# Minibinder design against an Alphaproteobacteria sugar ABC transporter

Target sequence: MIYTVECAFTDAAREDEWNIHYSGEKLDNLLRLPGWLTSQRFRAMMPMAAPYFAMHTLRDQDVLGRQYTSVGGGVFGGWEGCITNWCRNLFAGIDEAPAVEIDSCLLVLEDHADARRLGGAAFGWMESCGLDRSVPRLGIAVADRATGETLAAAHPATLRVYEPIMARKVSPL

Starting binder: MTRSEKNAFLYGMLQQMTPAQAAEFLELKNRYLRERTDESWAAVRELLRAVGIDDVTREIFDRYLN

Modelled complex:
């Protein structure tokens, strides 16, 4: 099961501090929850309404229960004034988030028809099954940066291209 | 509203801008979304008017980008 969090961050002066906190202590605490298996954070390689994208592997939706809230899950931790366009989605159909290497990028689409226009990039598809349900489905793929930049320039309104801002973390449990 | 629809709105404005205007717009957009004051909105609106974008109200802008 894949859990995604998307947002924009509006204060450039505090953005590095927020990214260090989120990618460090916050995700380390979440990864100690039973059933929180992997996490990786991404930033858009192009102008985007919500440039930050977090992708997590969960065993099931029960991980997002009381213990999740108790360790600051779903809470902005004093950053709420800098965060906008925030949404959370649960997806079924992909069991584990890919590990995207630092020299690669994540490609994201909302519509199967858009993947056909990209000339057969291998997208994995997952269906919305909980939380905000801001999209009915997502297609995800991994590509090298040069390919990602070329596709982003050709399809800026429909294709989202993200660079990793951390290595994928795996649960110590 | 989907994330692709939000991005299409953003690119609909950016496509009417020079690179310098687009950079200024993105900065003013972030300031408005952070401060949410009449003054920070007025700065966004003045740039949109200077580019010739007259059909984007504050309510529309918030719907897509907030």
């Amino acid at each position: 099961m894949i859990y995604t969090v998307e947002c924009a961050f509006t204060d450039a002066a505090r953005e590095d501090e927020w990214n260090i906190h989120y990618s460090g202590e916050k995700l380390d605490n979440l990864l100690r929850l039973p059933g929180w298996l992997t996490s990786q954070r991404f930033r858009a390689m192009m102008p985007m309404a919500a440039p930050y994208f977090a992708m997590h592997t969960l065993r099931d939706q029960d991980v997002l229960g009381r213990q999740y809230t108790s360790v600051g899950g779903g809470v902005f931790g004093g950053w709420e004034g800098c965060i906008t366009n925030w949404c959370r989605n649960l997806f079924a159909g992909i069991d584990e988030a890919p590990a995207v290497e630092i020299d690669s990028c994540l490609l994201v689409l909302e519509d199967h028809a858009d993947a056909r226009r990209l000339g057969g990039a291998a997208f994995g598809w997952m269906e919305s099954c909980g939380l905000d349900r801001s999209v009915p489905r997502l297609g995800i793929a991994v590509a090298d940066r040069a390919t990602g930049e070329t596709l982003a320039a050709a399809h800026p309104a429909t294709l989202r291209v993200y660079e990793p801002i951390m290595a994928r973390k795996v649960s110590p449990l | 509203m989907t994330r692709s629809e939000k991005n299409a709105f953003l690119y609909g404005m950016l496509q009417q801008m020079t690179p310098a205007q687009a950079a200024e717009f993105l900065e003013l957009k972030n300031r408005y979304l952070r401060e949410r004051t009449d003054e920070s909105w007025a700065a966004v609106r003045e740039l949109l008017r200077a580019v010739g974008i007259d059909d984007v109200t504050r309510e529309i802008f918030d719907r897509y980008l907030n």

All structures and binding effects described here were predicted by computer, and none was measured.

Step 1. M13L/I60E changed binder Met13 in helix 1 and Ile60 in helix 4, neither in steady contact with the target. The variant was a better predicted binder and became the template, the design on which further swaps were made. The new residues also stayed clear of the target, although binder Lys6 now packed against target Asn85. Any benefit was probably indirect and could not be assigned to either swap.

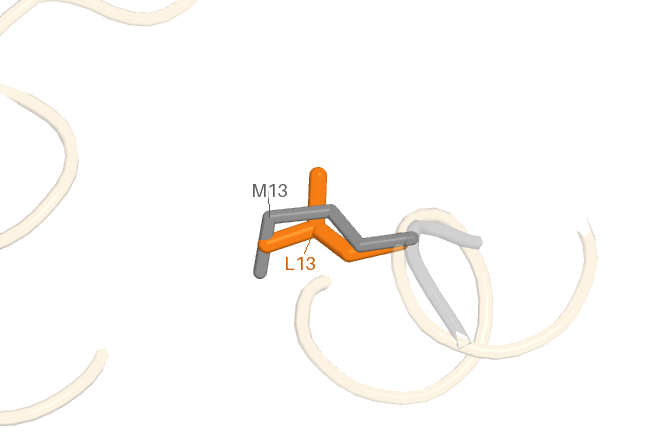
M13L, with the old side chain gray and the new one orange; target residues are blue in close-ups, but none is near enough to appear here. In every panel, a dashed line is a polar contact in that particular model; only those that persist from model to model count as bonds in the text.

Step 2. S4A/N7S replaced two polar residues in helix 1. Binder Ser4 had hydrogen-bonded to target Glu110 through both backbone and side chain, and binder Asn7 to the backbone of target Ala49. The pair was predicted to bind far worse. No reliable pose emerged. Alanine lacks a hydroxyl and serine is shorter than asparagine, so either swap may have cost a hydrogen bond.

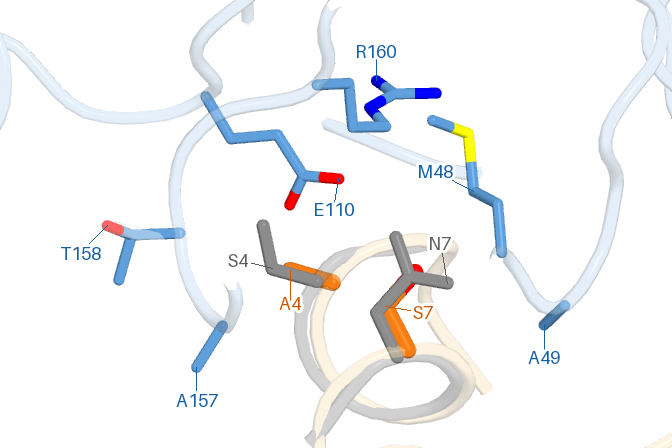
S4A/N7S on the template's pose, near target Met48, Ala49 and Glu110.

Step 3. N7F put an aromatic ring in place of the binder amide that bonded to the backbone of target Ala49. By the model, this variant was much less likely to bind. It had no dependable placement on the target, plausibly because phenylalanine cannot make that bond and needs more room.

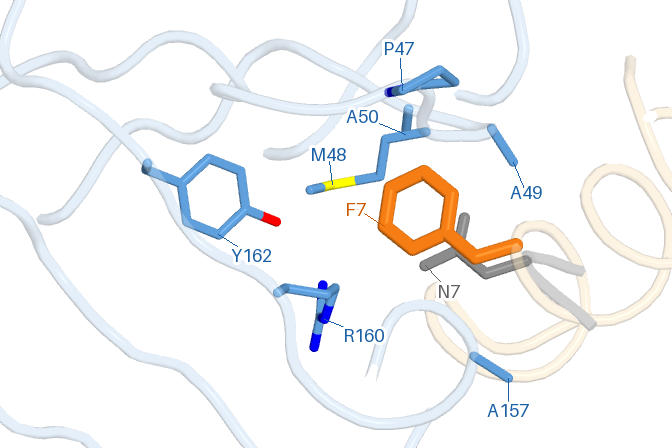
N7F on the template's pose, among target Pro47, Met48, Ala49 and Arg160.

Step 4. R3Y/N66I altered both ends of the binder. Arg3 in helix 1 had formed a salt bridge with target Glu6, hydrogen-bonded to target Asn85 and Glu110, and packed against target Cys87 and the like-charged Arg160. The binder's terminal Asn66 had only grazed target Thr84 and Asn85. The variant was far inferior by the score. Tyr3 kept the backbone bond to Glu110 and packed against target Glu6, Ala50 and Arg160, but lost the salt bridge and its bonds to Asn85. Backbone bonds from binder Leu65 and Ile66 to Asn85 apparently did not compensate, and binder Thr2 lost its bond to Glu110.

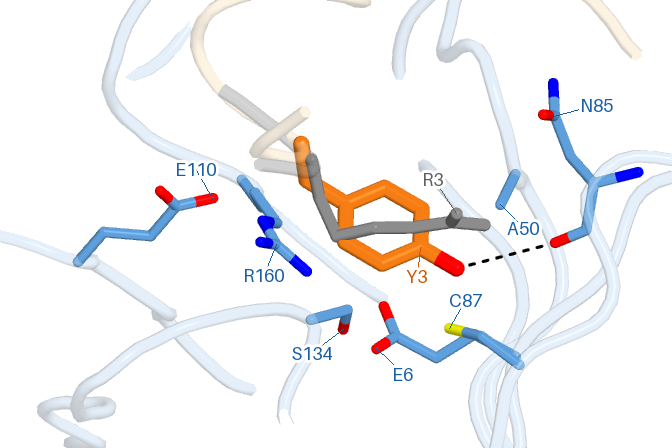
R3Y with target Glu6, Asn85, Glu110 and Arg160.

Step 5. N7D/Y11E introduced acids into helix 1. Binder Asn7 had bonded to target Ala49, while binder Tyr11 had bonded to the backbone of target Pro47 and packed against Pro47 and Pro156. The swaps were predicted to destabilize the complex severely. The binder took a different pose, with its Glu11 salt-bridged to target Arg133 and its Asp7 near the like-charged target Asp132. Carboxylates cannot donate hydrogen bonds to backbone carbonyls, which may explain why the original pose was lost.

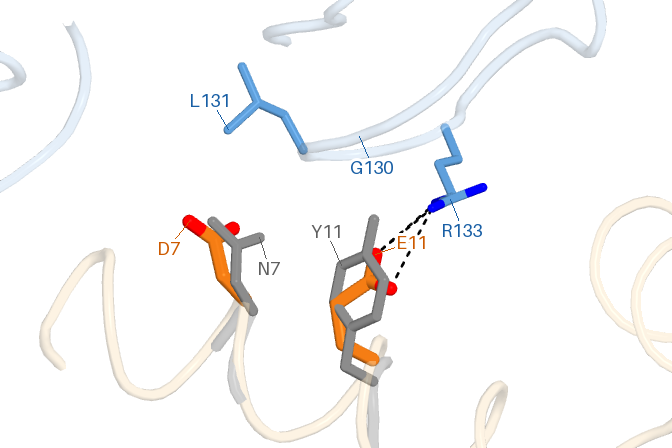
N7D/Y11E, with the old binder laid onto the new pose beside target Gly130, Leu131 and Arg133.

Step 6. N7M exchanged binder Asn7, the partner of the target Ala49 backbone, for a flexible nonpolar residue. The result was a much poorer predicted binder. The model could not place it with confidence. Since methionine fared like phenylalanine, the missing amide seemed a likelier cause than the shape of the ring.

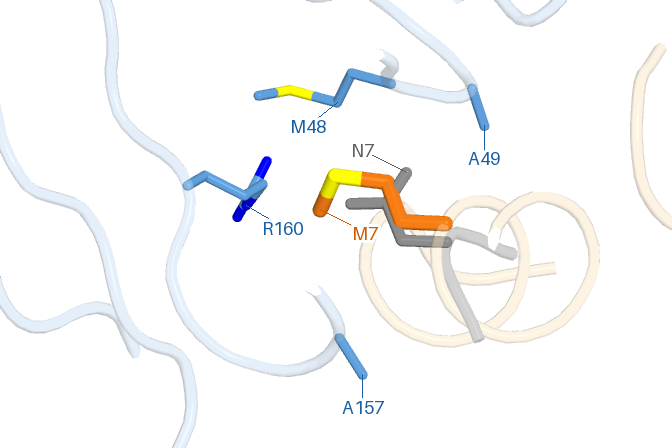
N7M on the template's pose, near target Met48, Ala49, Ala157 and Arg160.

Step 7. K6R/R34K preserved charge at both positions. Binder Lys6 had packed against and hydrogen-bonded to target Asn85. Binder Arg34, in helix 2, had bonded to the backbone of target Thr10 and rested against Thr10 and Asp11. The model rated this variant far less likely to bind. It gave no trustworthy pose, suggesting that side-chain geometry mattered beyond charge at one or both positions.

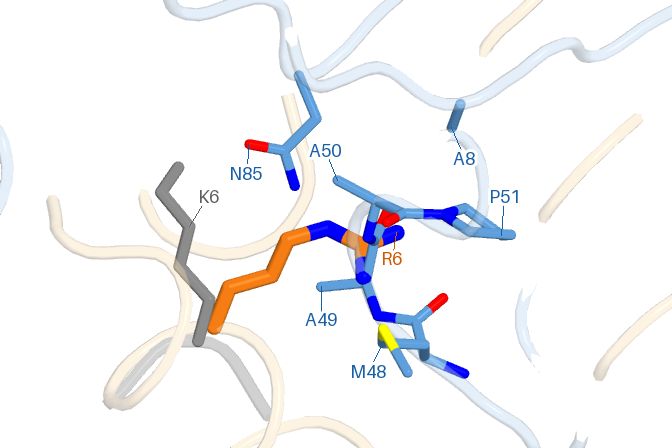
K6R on the template's pose, near target Met48, Ala49 and Asn85.

Step 8. L10F/R36K changed binder Leu10, which lay against target Pro47 and Met48, and binder Arg36, a loop residue that merely brushed target Ile83 and Thr84. Predicted binding was much worse. The pose was left uncertain. Crowding by the larger ring was a plausible cause, although the Arg36 swap could not be excluded.

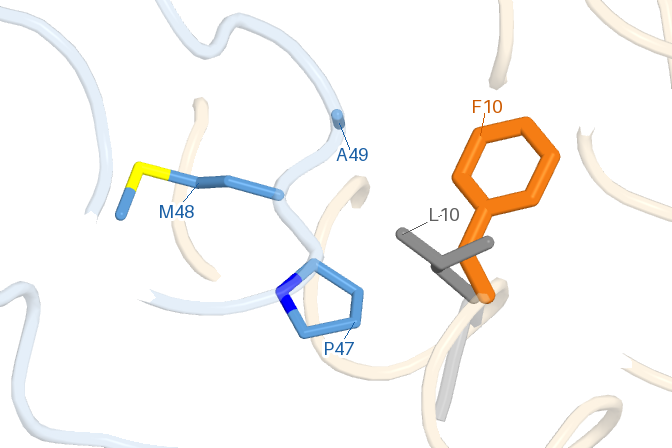
L10F on the template's pose, facing target Pro47, Met48 and Ala49.

Step 9. R3Q/A50R removed the charge from binder Arg3, which had paired with target Glu6 and bonded to target Asn85 while lying close to target Arg160. Binder Ala50, in helix 3, had made no lasting contact. This variant was far superior by the score and became the template. Gln3 kept hydrogen bonds to Asn85 and, through its backbone, to target Glu110, and still packed against Arg160. Binder Thr2 gained packing on Glu110, and binder Lys6 on target Ala49. Relief of repulsion from Arg160 may have outweighed the lost salt bridge. Binder Arg50 stayed off the target, but an indirect contribution remained possible.

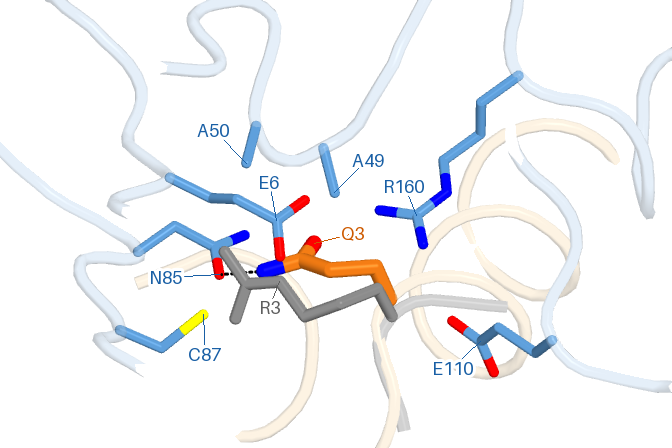
R3Q with target Glu6, Asn85, Glu110 and Arg160.

Step 10. K6E/L14F reversed the charge of binder Lys6, which touched target Ala49 and bonded to target Asn85, and enlarged binder Leu14, which rested on target Pro47. Together the swaps were predicted to destabilize the complex greatly. No convincing pose was found, so the contacts could not show which was responsible.

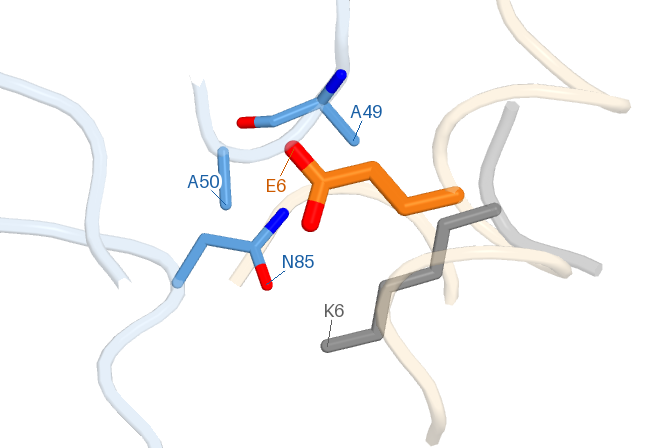
K6E on the template's pose, near target Ala49, Ala50 and Asn85.

Step 11. L14F was made alone, changing the helix 1 leucine that packed on target Pro47. The variant was predicted to bind better and was kept as the template. Phe14 still packed on Pro47, while binder Leu10 lost its contact with that residue. Aromatic rings stack well against proline, which may account for the gain. The result also pointed to K6E as the harmful swap in step 10.

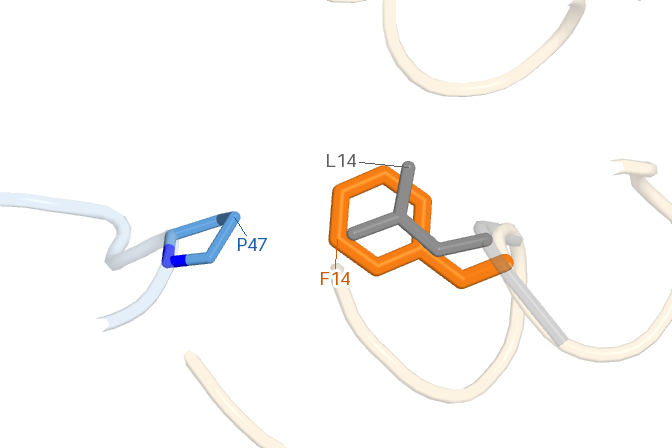
L14F beside target Pro47.

Step 12. N30F/L65V changed binder Asn30 in helix 2, which lay against target Thr10, and binder Leu65 in helix 4, which lay against target Ala49. This was a far poorer predicted binder. Its placement was unreliable. The ring may have crowded Thr10, or the shorter valine may have fallen short of Ala49.

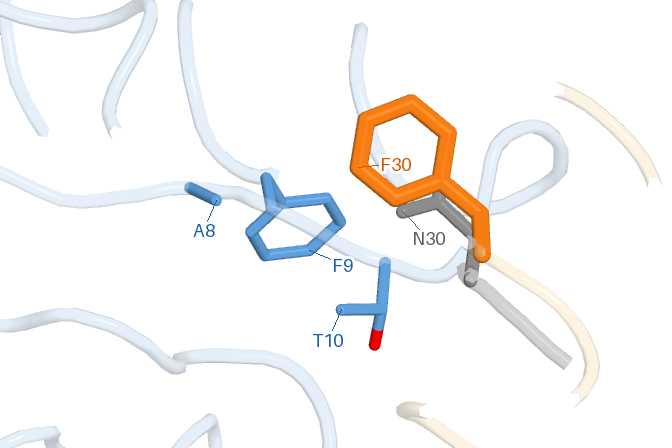
N30F near target Ala8, Phe9 and Thr10.

Step 13. L10K placed a charge where binder Leu10 had packed against target Met48. By the model, binding became much less likely. No credible pose remained, probably because a lysine is costly to bury against this nonpolar stretch of the target.

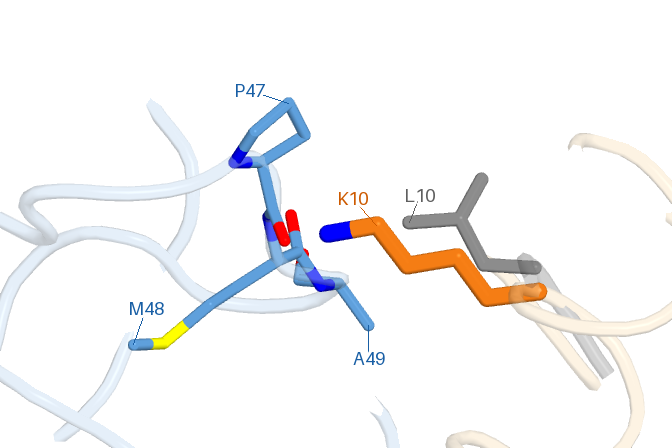
L10K on the template's pose, facing target Pro47, Met48 and Ala49.

Step 14. Y11E removed the binder tyrosine that bonded to the backbone of target Pro47 and packed against Pro47 and Pro156. The variant scored as far inferior. Glu11 made no steady contact, and binder Leu26 also lost its packing on Pro47, although binder Leu10 regained its own. Glutamate offers neither a ring nor a hydroxyl donor, and both probably suited this proline surface.

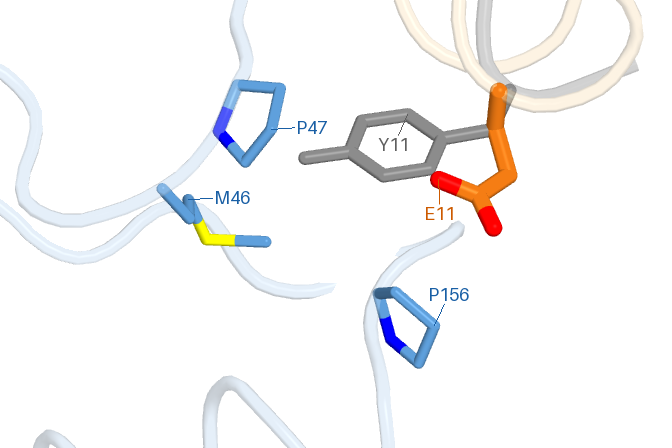
Y11E with target Met46, Pro47 and Pro156.

Step 15. T2Q/L65A changed binder Thr2, which bonded to target Glu110 and packed against Glu110 and Val135 just ahead of helix 1, and binder Leu65, which touched target Ala49. The pair was predicted to bind much worse. The model settled on no clear pose. Glutamine may have fitted poorly in place of the compact threonine, or, as in step 12, shortening Leu65 may have removed useful packing.

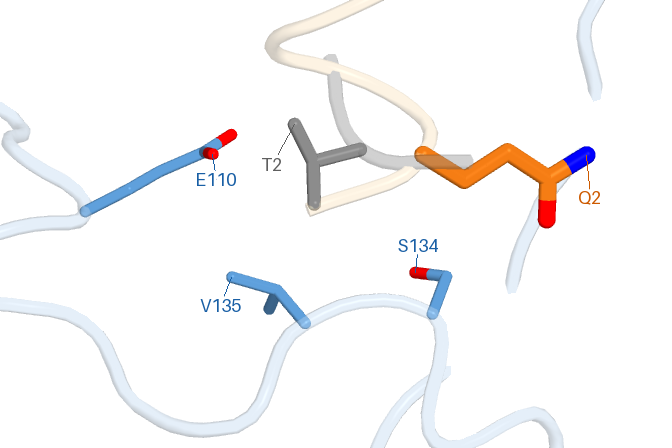
T2Q on the template's pose, near target Glu110, Ser134 and Val135.

Step 16. S4R/R34I replaced binder Ser4, which bonded to and packed against target Glu110, and binder Arg34, which bonded to the backbone of target Thr10 and touched target Asp11. The swaps were predicted to destabilize the complex. Arg4 kept the backbone bond to Glu110 and gained a salt bridge with target Asp114, but sat near target Arg117. Ile34 packed against Thr10 and Asp11. Both positions lost their side-chain hydrogen bonds to the original partners, which, along with the repulsion, may have outweighed the new salt bridge.

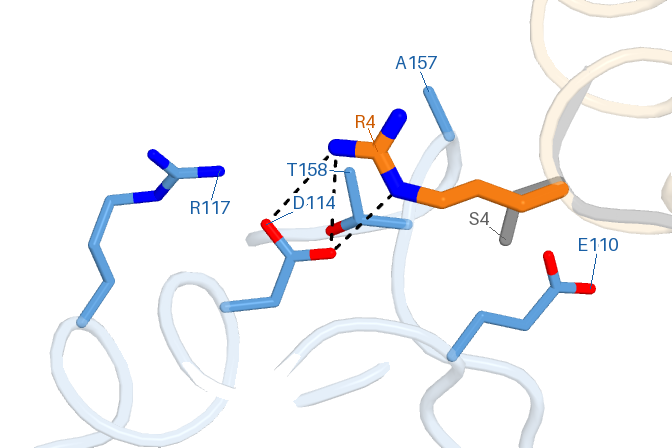
S4R with target Glu110, Asp114, Arg117 and Thr158.

Step 17. Q3N/N66L shortened binder Gln3, which bonded to target Asn85 and Glu110 and packed on target Arg160, and replaced binder Asn66, whose backbone bonded to that of Asn85. The variant was a much poorer predicted binder. Asn3 bonded only to the backbone of Asn85, Leu66 made just glancing contact, and binder Thr2 lost its hold on target Glu110 and Val135. The shorter amide may have pulled the start of helix 1 out of place, though the swaps were not tested separately.

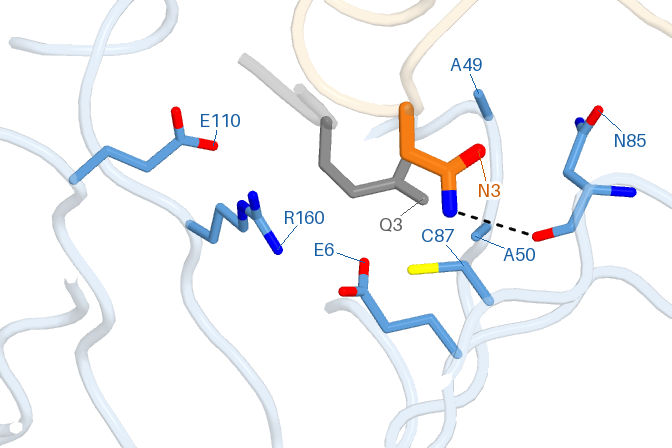
Q3N with target Asn85, Glu110 and Arg160.

The best design was the template from step 11, carrying R3Q/M13L/L14F/A50R/I60E. It was predicted to bind far better than the starting binder, with a confidently modelled interface.

Final binder: MTQSEKNAFLYGLFQQMTPAQAAEFLELKNRYLRERTDESWAAVRELLRRVGIDDVTREEFDRYLN

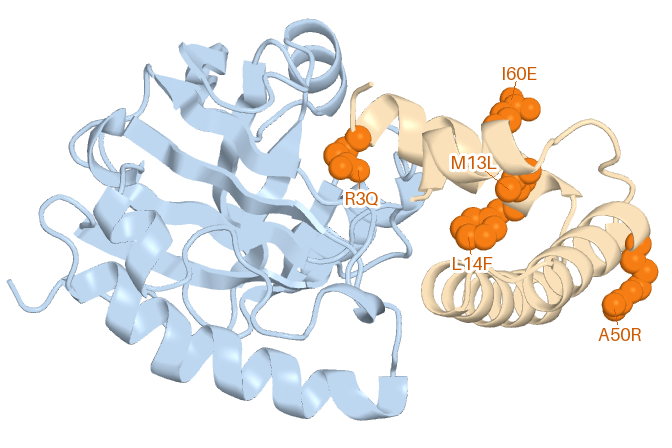
The final complex, with the target pale blue, the binder pale orange and the side chains that differ from the start as orange spheres.

The predictions favored an interface carried mainly by binder helix 1, polar at its start and hydrophobic further along. Small hydroxyl residues at binder positions 2 and 4 suited target Glu110. Position 3 did best with glutamine, which is neutral beside target Arg160 and long enough to bond to the Asn85 side chain. Binder Lys6 also engaged Asn85, and binder Asn7 bonded to the Ala49 backbone. Around target Pro47 and Met48, the model preferred leucine at binder position 10, tyrosine at 11 and phenylalanine at 14.

Binder Asn30 and Arg34 at target Thr10, Leu65 at target Ala49 and Asn66 at target Asn85 supported this core, although they were changed only in pairs and their individual importance remained uncertain. The predictions argued most clearly against nonpolar residues at binder position 7, lysine at 10 and glutamate at 11, and less directly against an acid at 6.